The surface covered by this antibody Fv was mostly helical, with exposed hydrophobic side chains scattered among acidic and basic ones. It belonged to an ANTAR domain-containing protein, and the sequence used may be just one domain of it. Nothing here was measured: every structure and every effect on binding is a prediction.

Target sequence: MVDQAIGMVVALGRVSPDQAWTVLREVSQRTNIKLRNVADLILVWGRTGLLPADVRTVLEDVLDRLGPTQIPGTPPDD

Starting Fv: VH: QVQLQQPGAELVRPGASVKLSCKASGYTFTDHDINWFKQRPDQGLEWIGRILITFGVTHYNQKFKDKAILTVDRSSSTAYMQLSSLTSEDSAVYYCTREADLDDELVIFDYWGQGTSVTVSS VL: DVVMTQTPLSLPVSLGDQASISCRSSQTLLTGGGITALHWYLQKPGQSPKLLIYKVSNRYSGVPDRFSGSGSGTDFTLKISRVEAEDLGVYFCSQSLSEPLTFGGGTKLEIK

Modelled complex:
């Protein structure tokens, strides 16, 4: 399950697998959500477009800081 | 002290629905997500699905996506599974279980309810 | 789906014997993080399943050291060094690498 979320973050964030791991871990730490649950939320988001707003905000912030590329369809920075 | 309390039995008619409860005690309910299993008398264990307690987000085994609905009531520390359109194939023991805090990546089950025996008969 | 195949289906033993149960997965259970998503549960007669061993070889709290797990990749083994009467029941291996989570068909440990 975590491995599948790594692949999604790599594709959407255009980051390396190591950077995707860092993204998941940092999102987990900042939201106080278990790593496997962050992974599940991202996988559900990929299927449905639904991601809790607090989690989405943190994910986008971390990707903006760590990744050299923009995620297609990412909301504008606040 | 960790307990997941389930009713012992439910007798239901074909075509009906049933809502099975799983009341958690002895721990902080939102710290451990809940999974559900089906076990028939021939002893197979089948994973039905997983619910993330904090978010109410669900993951289902594809086999059960049109059969089961998982919900939670955080105020009563209770997880629920509704089974619909019951047939004799749904007669089984149903377990709720909580996810262990033994690994950050993997789902592992440390406590199981006693199980609810559902009998579907006309 | 990841298929979990256990052998034997039934394992009659005498008290004090060693017992060995095999579990094979249809694909590797090794994650990209270097951990192996293979676990063992015991269901004693009339009871719900209980966690026995997690991540191949880690004994859960309260599990006697006569239980040991080993294996890698797709082949895993649970051993009981000296079977006791309280060890009766059905042993299940399970994988949590991918959804749906799947279990082996079970191995019934029986005392002769």
């Amino acid at each position: 399950m975590v491995d599948q979320a790594i692949g999604m973050v790599v594709a959407l964030g255009r980051v390396s697998p190591d950077q995707a791991w860092t993204v998941l871990r940092e999102v987990s730490q900042r939201t106080n959500i278990k790593l496997r649950n962050v992974a599940d939320l991202i996988l559900v988001w990929g299927r449905t477009g639904l991601l809790p707003a607090d989690v989405r905000t943190v994910l986008e912030d971390v990707l903006d800081r760590l990744g050299p590329t923009q995620i297609p369809g990412t909301p504008p920075d606040d | 002290q960790v307990q997941l309390q389930q009713p012992g039995a439910e007798l239901v008619r074909p075509g009906a629905s049933v809502k099975l409860s799983c009341k958690a005690s002895g721990y902080t309910f939102t710290d451990h997500d809940i999974n559900w299993f089906k076990q028939r008398p021939d002893q197979g264990l089948e994973w039905i699905g997983r619910i993330l307690i904090t978010f109410g987000v669900t993951h289902y085994n594809q086999k059960f996506k049109d059969k089961a609905i998982l919900t939670v009531d955080r105020s009563s520390s209770t997880a629920y599974m509704q089974l619909s359109s019951l047939t004799s194939e749904d007669s089984a023991v149903y377990y709720c279980t909580r996810e262990a805090d033994l690994d950050d990546e993997l789902v592992i089950f440390d406590y199981w309810g006693q199980g609810t025996s559902v009998t579907v008969s006309s | 789906d990841v298929v979990m195949t256990q052998t034997p289906l039934s394992l009659p033993v005498s008290l004090g014997d060693q017992a060995s149960i095999s579990c094979r997965s249809s694909q590797t259970l090794l994650t990209g993080g270097g951990i192996t998503a293979l676990h063992w549960y015991l269901q004693k007669p009339g009871q719900s399943p209980k966690l026995l061993i997690y991540k191949v070889s880690n004994r859960y709290s309260g599990v006697p050291d006569r239980f040991s797990g080993s294996g890698s990749g797709t082949d895993f083994t649970l051993k009981i060094s000296r079977v006791e009467a309280e060890d009766l029941g059905v042993y299940f291996c399970s994988q949590s690498l991918s959804e749906p989570l799947t279990f082996g068909g079970g191995t019934k440990l029986e005392i002769k």

Each chain is numbered sequentially. Antibody residues are labelled heavy or light, and unlabelled residues belong to the target. At the start, heavy CDR2 lay across N37, D40, L41 and V44, heavy CDR3 held R36, and the light chain met the N-terminus. Each step tested one mutation against the parent sequence, meaning the best design so far.

The first step changed G to D at light position 33, in CDR1, where the glycine had no steady target contact. Predicted binding stayed about the same. The aspartate lay against W21 and formed a salt bridge with R25, but exposed charges often gain little by giving up water for each other. Glycine stayed.

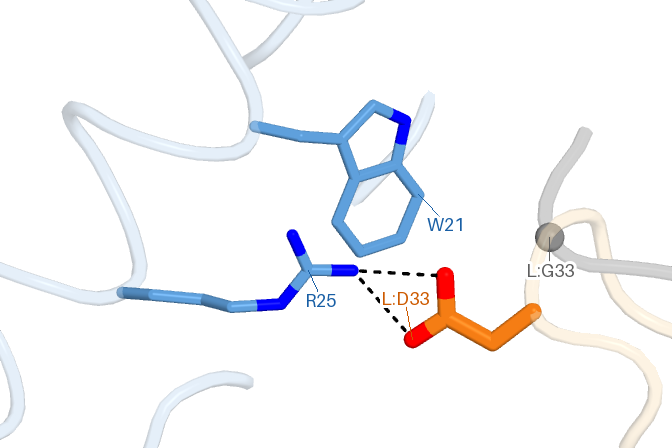
Light G to D at position 33 near W21 and R25, with the old side chain gray, the new one orange and target residues blue. Here and below, any dashes link polar atoms that lie close in one sampled model; only those that persist from model to model count as bonds in the text.

Next door, light position 32 went from G to Q. The glycine had offered only a backbone hydrogen bond to D3. This mutation was predicted to boost binding. Glutamine kept that bond, reached I6, P17 and W21, and hydrogen bonded to D18, while heavy D104 and E105 gained contacts around K34 and L35. The side chain probably filled a patch that glycine had left bare, and it joined the parent sequence.

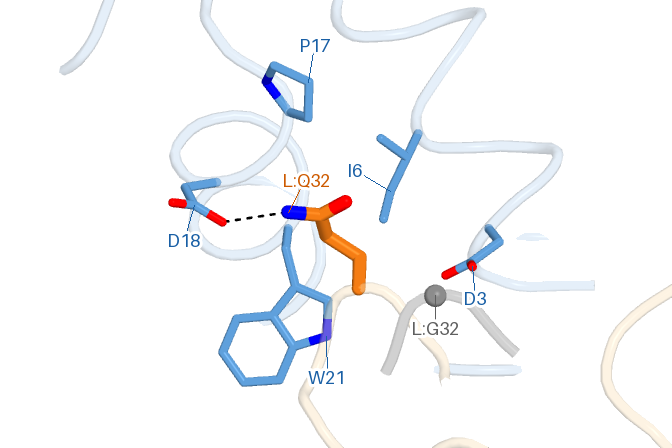
Light G to Q at position 32, with D3, I6, P17, D18 and W21.

In heavy CDR2, L to N at position 52 replaced a leucine that rested on N37 and L41. The modelled interface deteriorated. Asparagine only grazed N37, and both heavy D33 and heavy R50 lost their hydrogen bonds to that residue. A polar amide was likely a poor partner for L41, so leucine was retained.

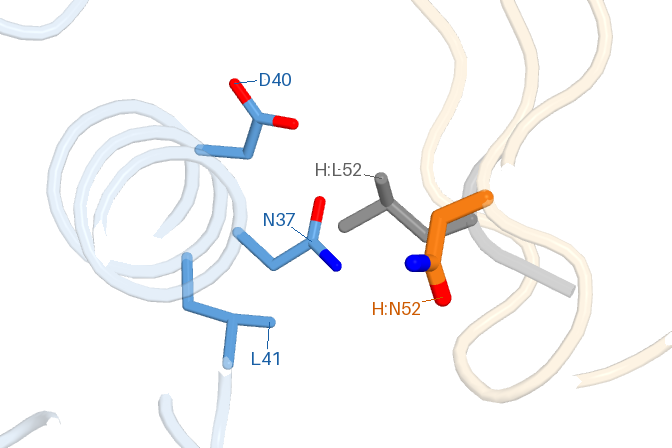
Heavy L to N at position 52, with N37, D40 and L41.

Then came R to K at heavy position 50, in the same loop. Arginine had a salt bridge with D40 and a hydrogen bond to N37, but sat near the like charge of R36. The variant was more likely to bind, by the model. Lysine kept the salt bridge and dropped the other two interactions, while heavy L52 settled against D40 and heavy V57 against L41. Less repulsion from R36 may have outweighed the lost hydrogen bond. Lysine was carried forward.

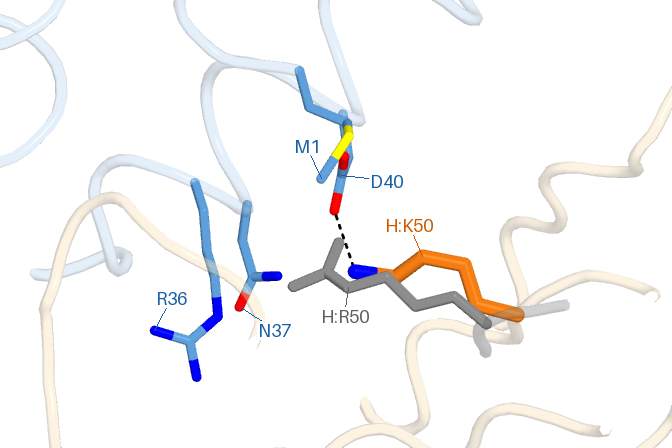
Heavy R to K at position 50, with M1, R36, N37 and D40.

Light position 32 was then changed from Q to Y. In the parent sequence, glutamine touched I6 and P17 and hydrogen bonded to D18, with its backbone bound to D3. Predicted binding was stronger. Tyrosine held the D3 bond, lay across I6, P17, D18 and W21, and hydrogen bonded to both the side chain and backbone of D18. A broad ring with a polar tip seemed well matched to a hydrophobic patch with an acidic edge, and it entered the parent sequence.

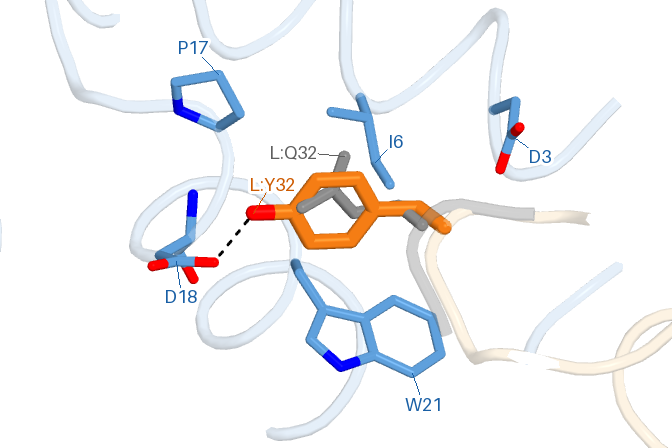
Light Q to Y at position 32, with D3, I6, P17, D18 and W21.

In light CDR3, L to M at position 101 altered a side chain that leaned on M1. The variant scored level with the parent sequence. Methionine made the same contact, suggesting that either hydrophobic residue could do the job. Leucine remained.

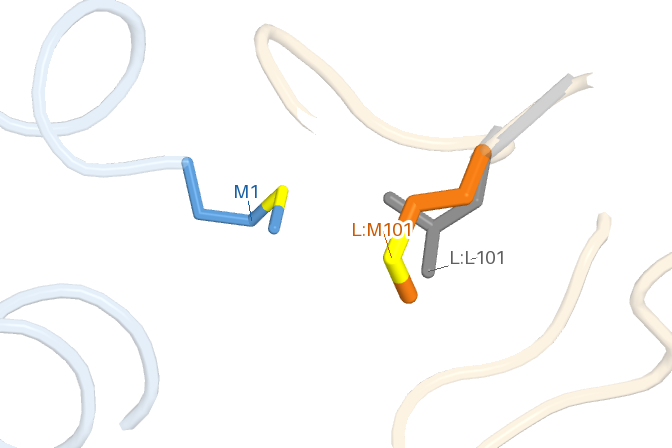
Light L to M at position 101, beside M1.

Heavy CDR3 received D to P at position 104, where the aspartate shared a backbone-to-backbone hydrogen bond with R36. The modelled interface neither improved nor deteriorated. Proline preserved the bond, presumably through its carbonyl, so the acidic side chain appeared dispensable. The mutation was not kept.

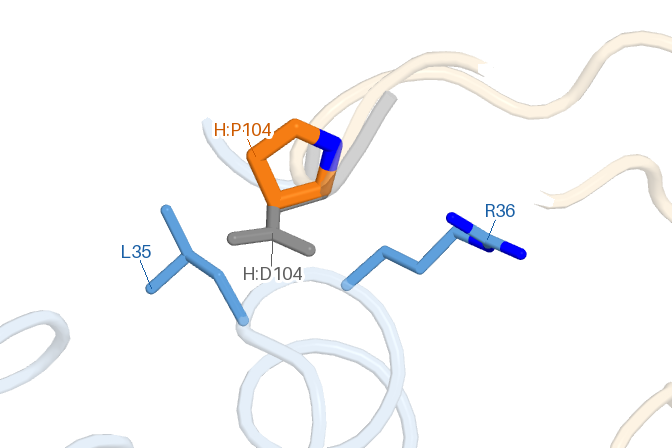
Heavy D to P at position 104, with L35 and R36.

L to N at heavy position 52 was tried again, now with heavy K50 and light Y32 in place and the leucine sitting against D40 and L41. It scored below the parent sequence. Asparagine again only brushed N37, heavy D33 lost its hydrogen bond there, and heavy V57 came off L41. New hydrogen bonds to D40 and R36 elsewhere did not compensate. Leucine stayed, apparently supporting its neighbours as well as making its own contacts.

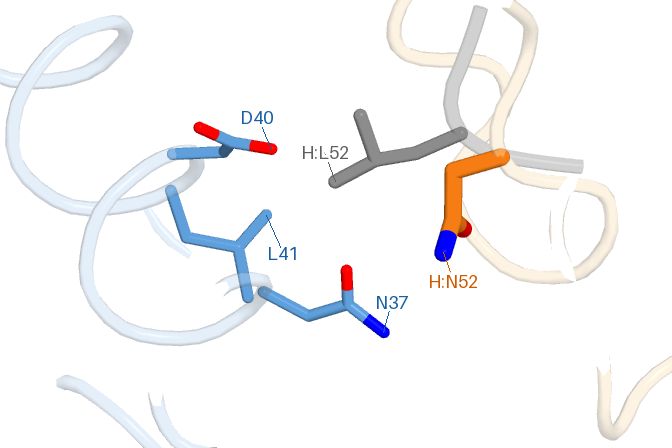
Heavy L to N at position 52 in the updated parent sequence, with N37, D40 and L41.

The next step put D to T at heavy position 101, in CDR3, where the aspartate formed a salt bridge with K34. Predicted binding was essentially unchanged. Threonine had no lasting target contact, which implied that the bridge had contributed little. The parent sequence kept its aspartate.

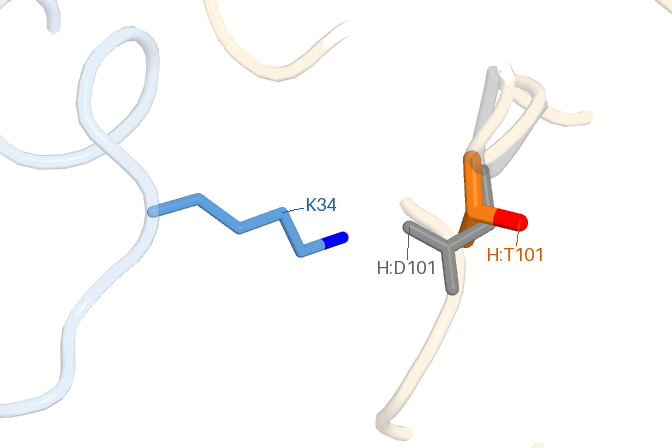
Heavy D to T at position 101, near K34.

Further along that loop came D to W at heavy position 103, whose backbone hydrogen bonded to R36. This was predicted to diminish binding sharply. Tryptophan lay against N32, I33 and K34, but the bonds from heavy positions 103 and 104 to R36 disappeared, and heavy E105 left W21. Heavy L102 picked up a backbone bond to R36, while heavy K50 ended up near that arginine's positive charge. The bulky ring probably shifted the loop, and losing an acid near R36 may have added to the cost. The mutation was discarded.

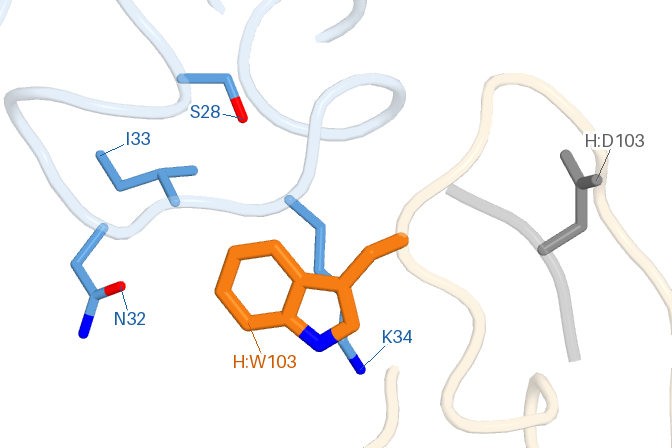
Heavy D to W at position 103, with the old binder laid onto the new pose and S28, N32, I33 and K34 drawn.

Back in light CDR1, Y to N at position 32 exchanged the ring that covered I6, P17, D18 and W21 and hydrogen bonded to D18. By the model, the variant was far less likely to bind. Asparagine touched and hydrogen bonded to D3 alone. It was evidently too short to span the patch that glutamine and tyrosine had reached, so tyrosine was retained.

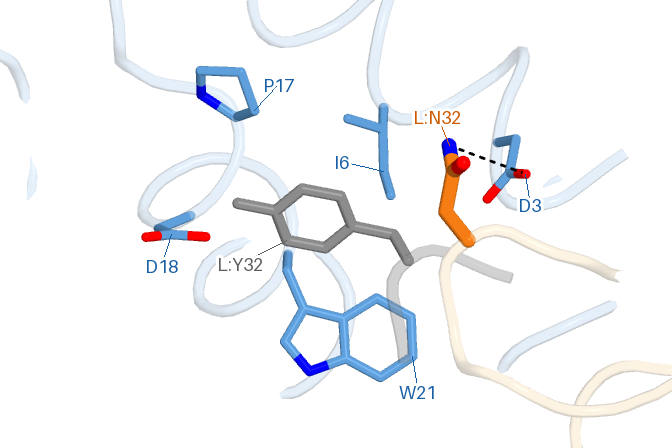
Light Y to N at position 32, with D3, I6, P17, D18 and W21.

L to G at heavy position 106 removed a CDR3 side chain that scarcely met R36. The two designs scored about equally. Glycine was just as peripheral, and although heavy E105 lost contact with L35, the leucine seemed to matter little to the interface. It was left in place.

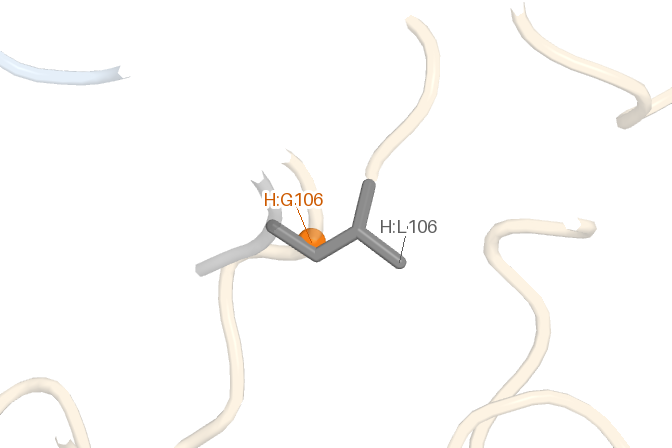
Heavy L to G at position 106, with no target residue close enough to draw.

In light CDR3, S to Y at position 98 enlarged a residue that sat against Q4. Predicted binding hardly moved. Tyrosine only skimmed M1 and Q4. Light L97 traded its backbone bond with M1 for one to Q4, and heavy V107 and E105 came away from M1 and L35, respectively. The ring seemed to find no patch to cover, and serine stayed.

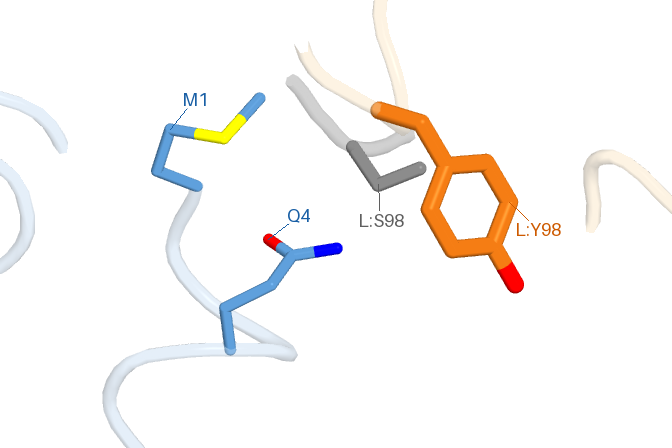
Light S to Y at position 98, with M1 and Q4.

Another step made A to S at heavy position 100, in CDR3, where the backbone hydrogen bonded to R36. The modelled interface was about as good as before. Serine kept the bond, as expected for a main-chain contact, and its hydroxyl found no target partner. Heavy E105 lost L35 and light E99 lost a backbone bond to Q4, without evident cost. Alanine was kept.

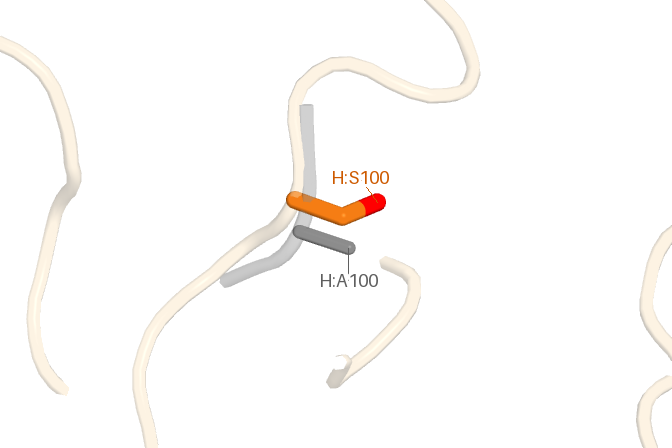
Heavy A to S at position 100, with no target residue close enough to draw.

L to V at light position 97 shortened a CDR3 residue whose backbone paired with that of M1. The variant scored on a par with the parent sequence. Valine maintained the pairing, which likely depended little on side-chain length, though heavy E105 slipped off W21 and L35. The mutation was not adopted.

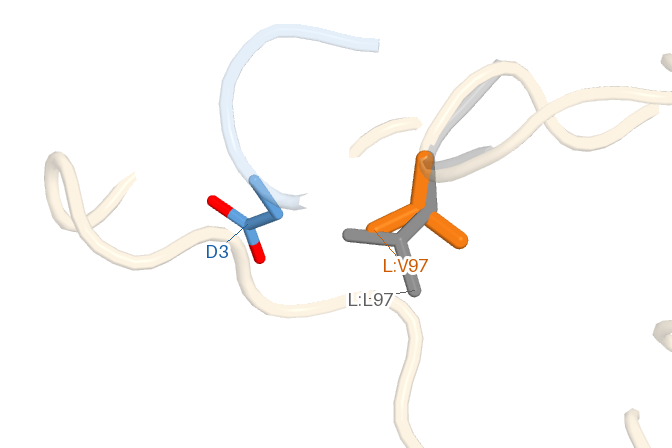
Light L to V at position 97, with D3.

The best design overall carried two changes from the start: R to K at heavy position 50, and G to Y, by way of Q, at light position 32. Its predicted binding was far stronger than that of the starting Fv, and its interface was modelled with confidence.

Final Fv: VH: QVQLQQPGAELVRPGASVKLSCKASGYTFTDHDINWFKQRPDQGLEWIGKILITFGVTHYNQKFKDKAILTVDRSSSTAYMQLSSLTSEDSAVYYCTREADLDDELVIFDYWGQGTSVTVSS VL: DVVMTQTPLSLPVSLGDQASISCRSSQTLLTYGGITALHWYLQKPGQSPKLLIYKVSNRYSGVPDRFSGSGSGTDFTLKISRVEAEDLGVYFCSQSLSEPLTFGGGTKLEIK

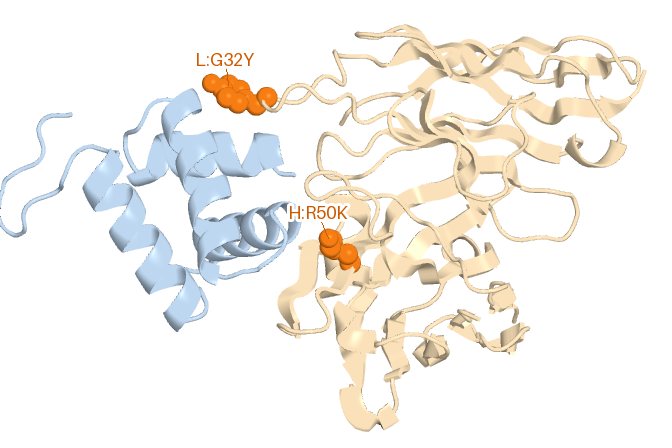
The final complex, with the target pale blue, the binder pale orange and side chains that differ from the start shown as orange spheres.

For this target, the predictions favored a large side chain at light position 32, able to cover I6, P17 and W21 while hydrogen bonding to D18. Tyrosine did this best of those tried. At heavy position 50 they favored lysine over arginine, pairing with D40 while staying clear of R36. Heavy position 52 called for hydrophobic leucine against L41, alongside heavy F55 and V57, which were never varied. Around R36, the model favored a heavy CDR3 that kept its backbone hydrogen bonds from positions 100, 103 and 104, with the untested heavy E99 supplying a salt bridge.

The substitutions to avoid were asparagine at light 32 or heavy 52, and tryptophan at heavy 103. Adding a salt bridge to R25 or removing the one to K34 made little predicted difference, as did the light CDR3 mutations near M1 and Q4. The model rewarded covering the target's hydrophobic patches while leaving the hold on R36 intact.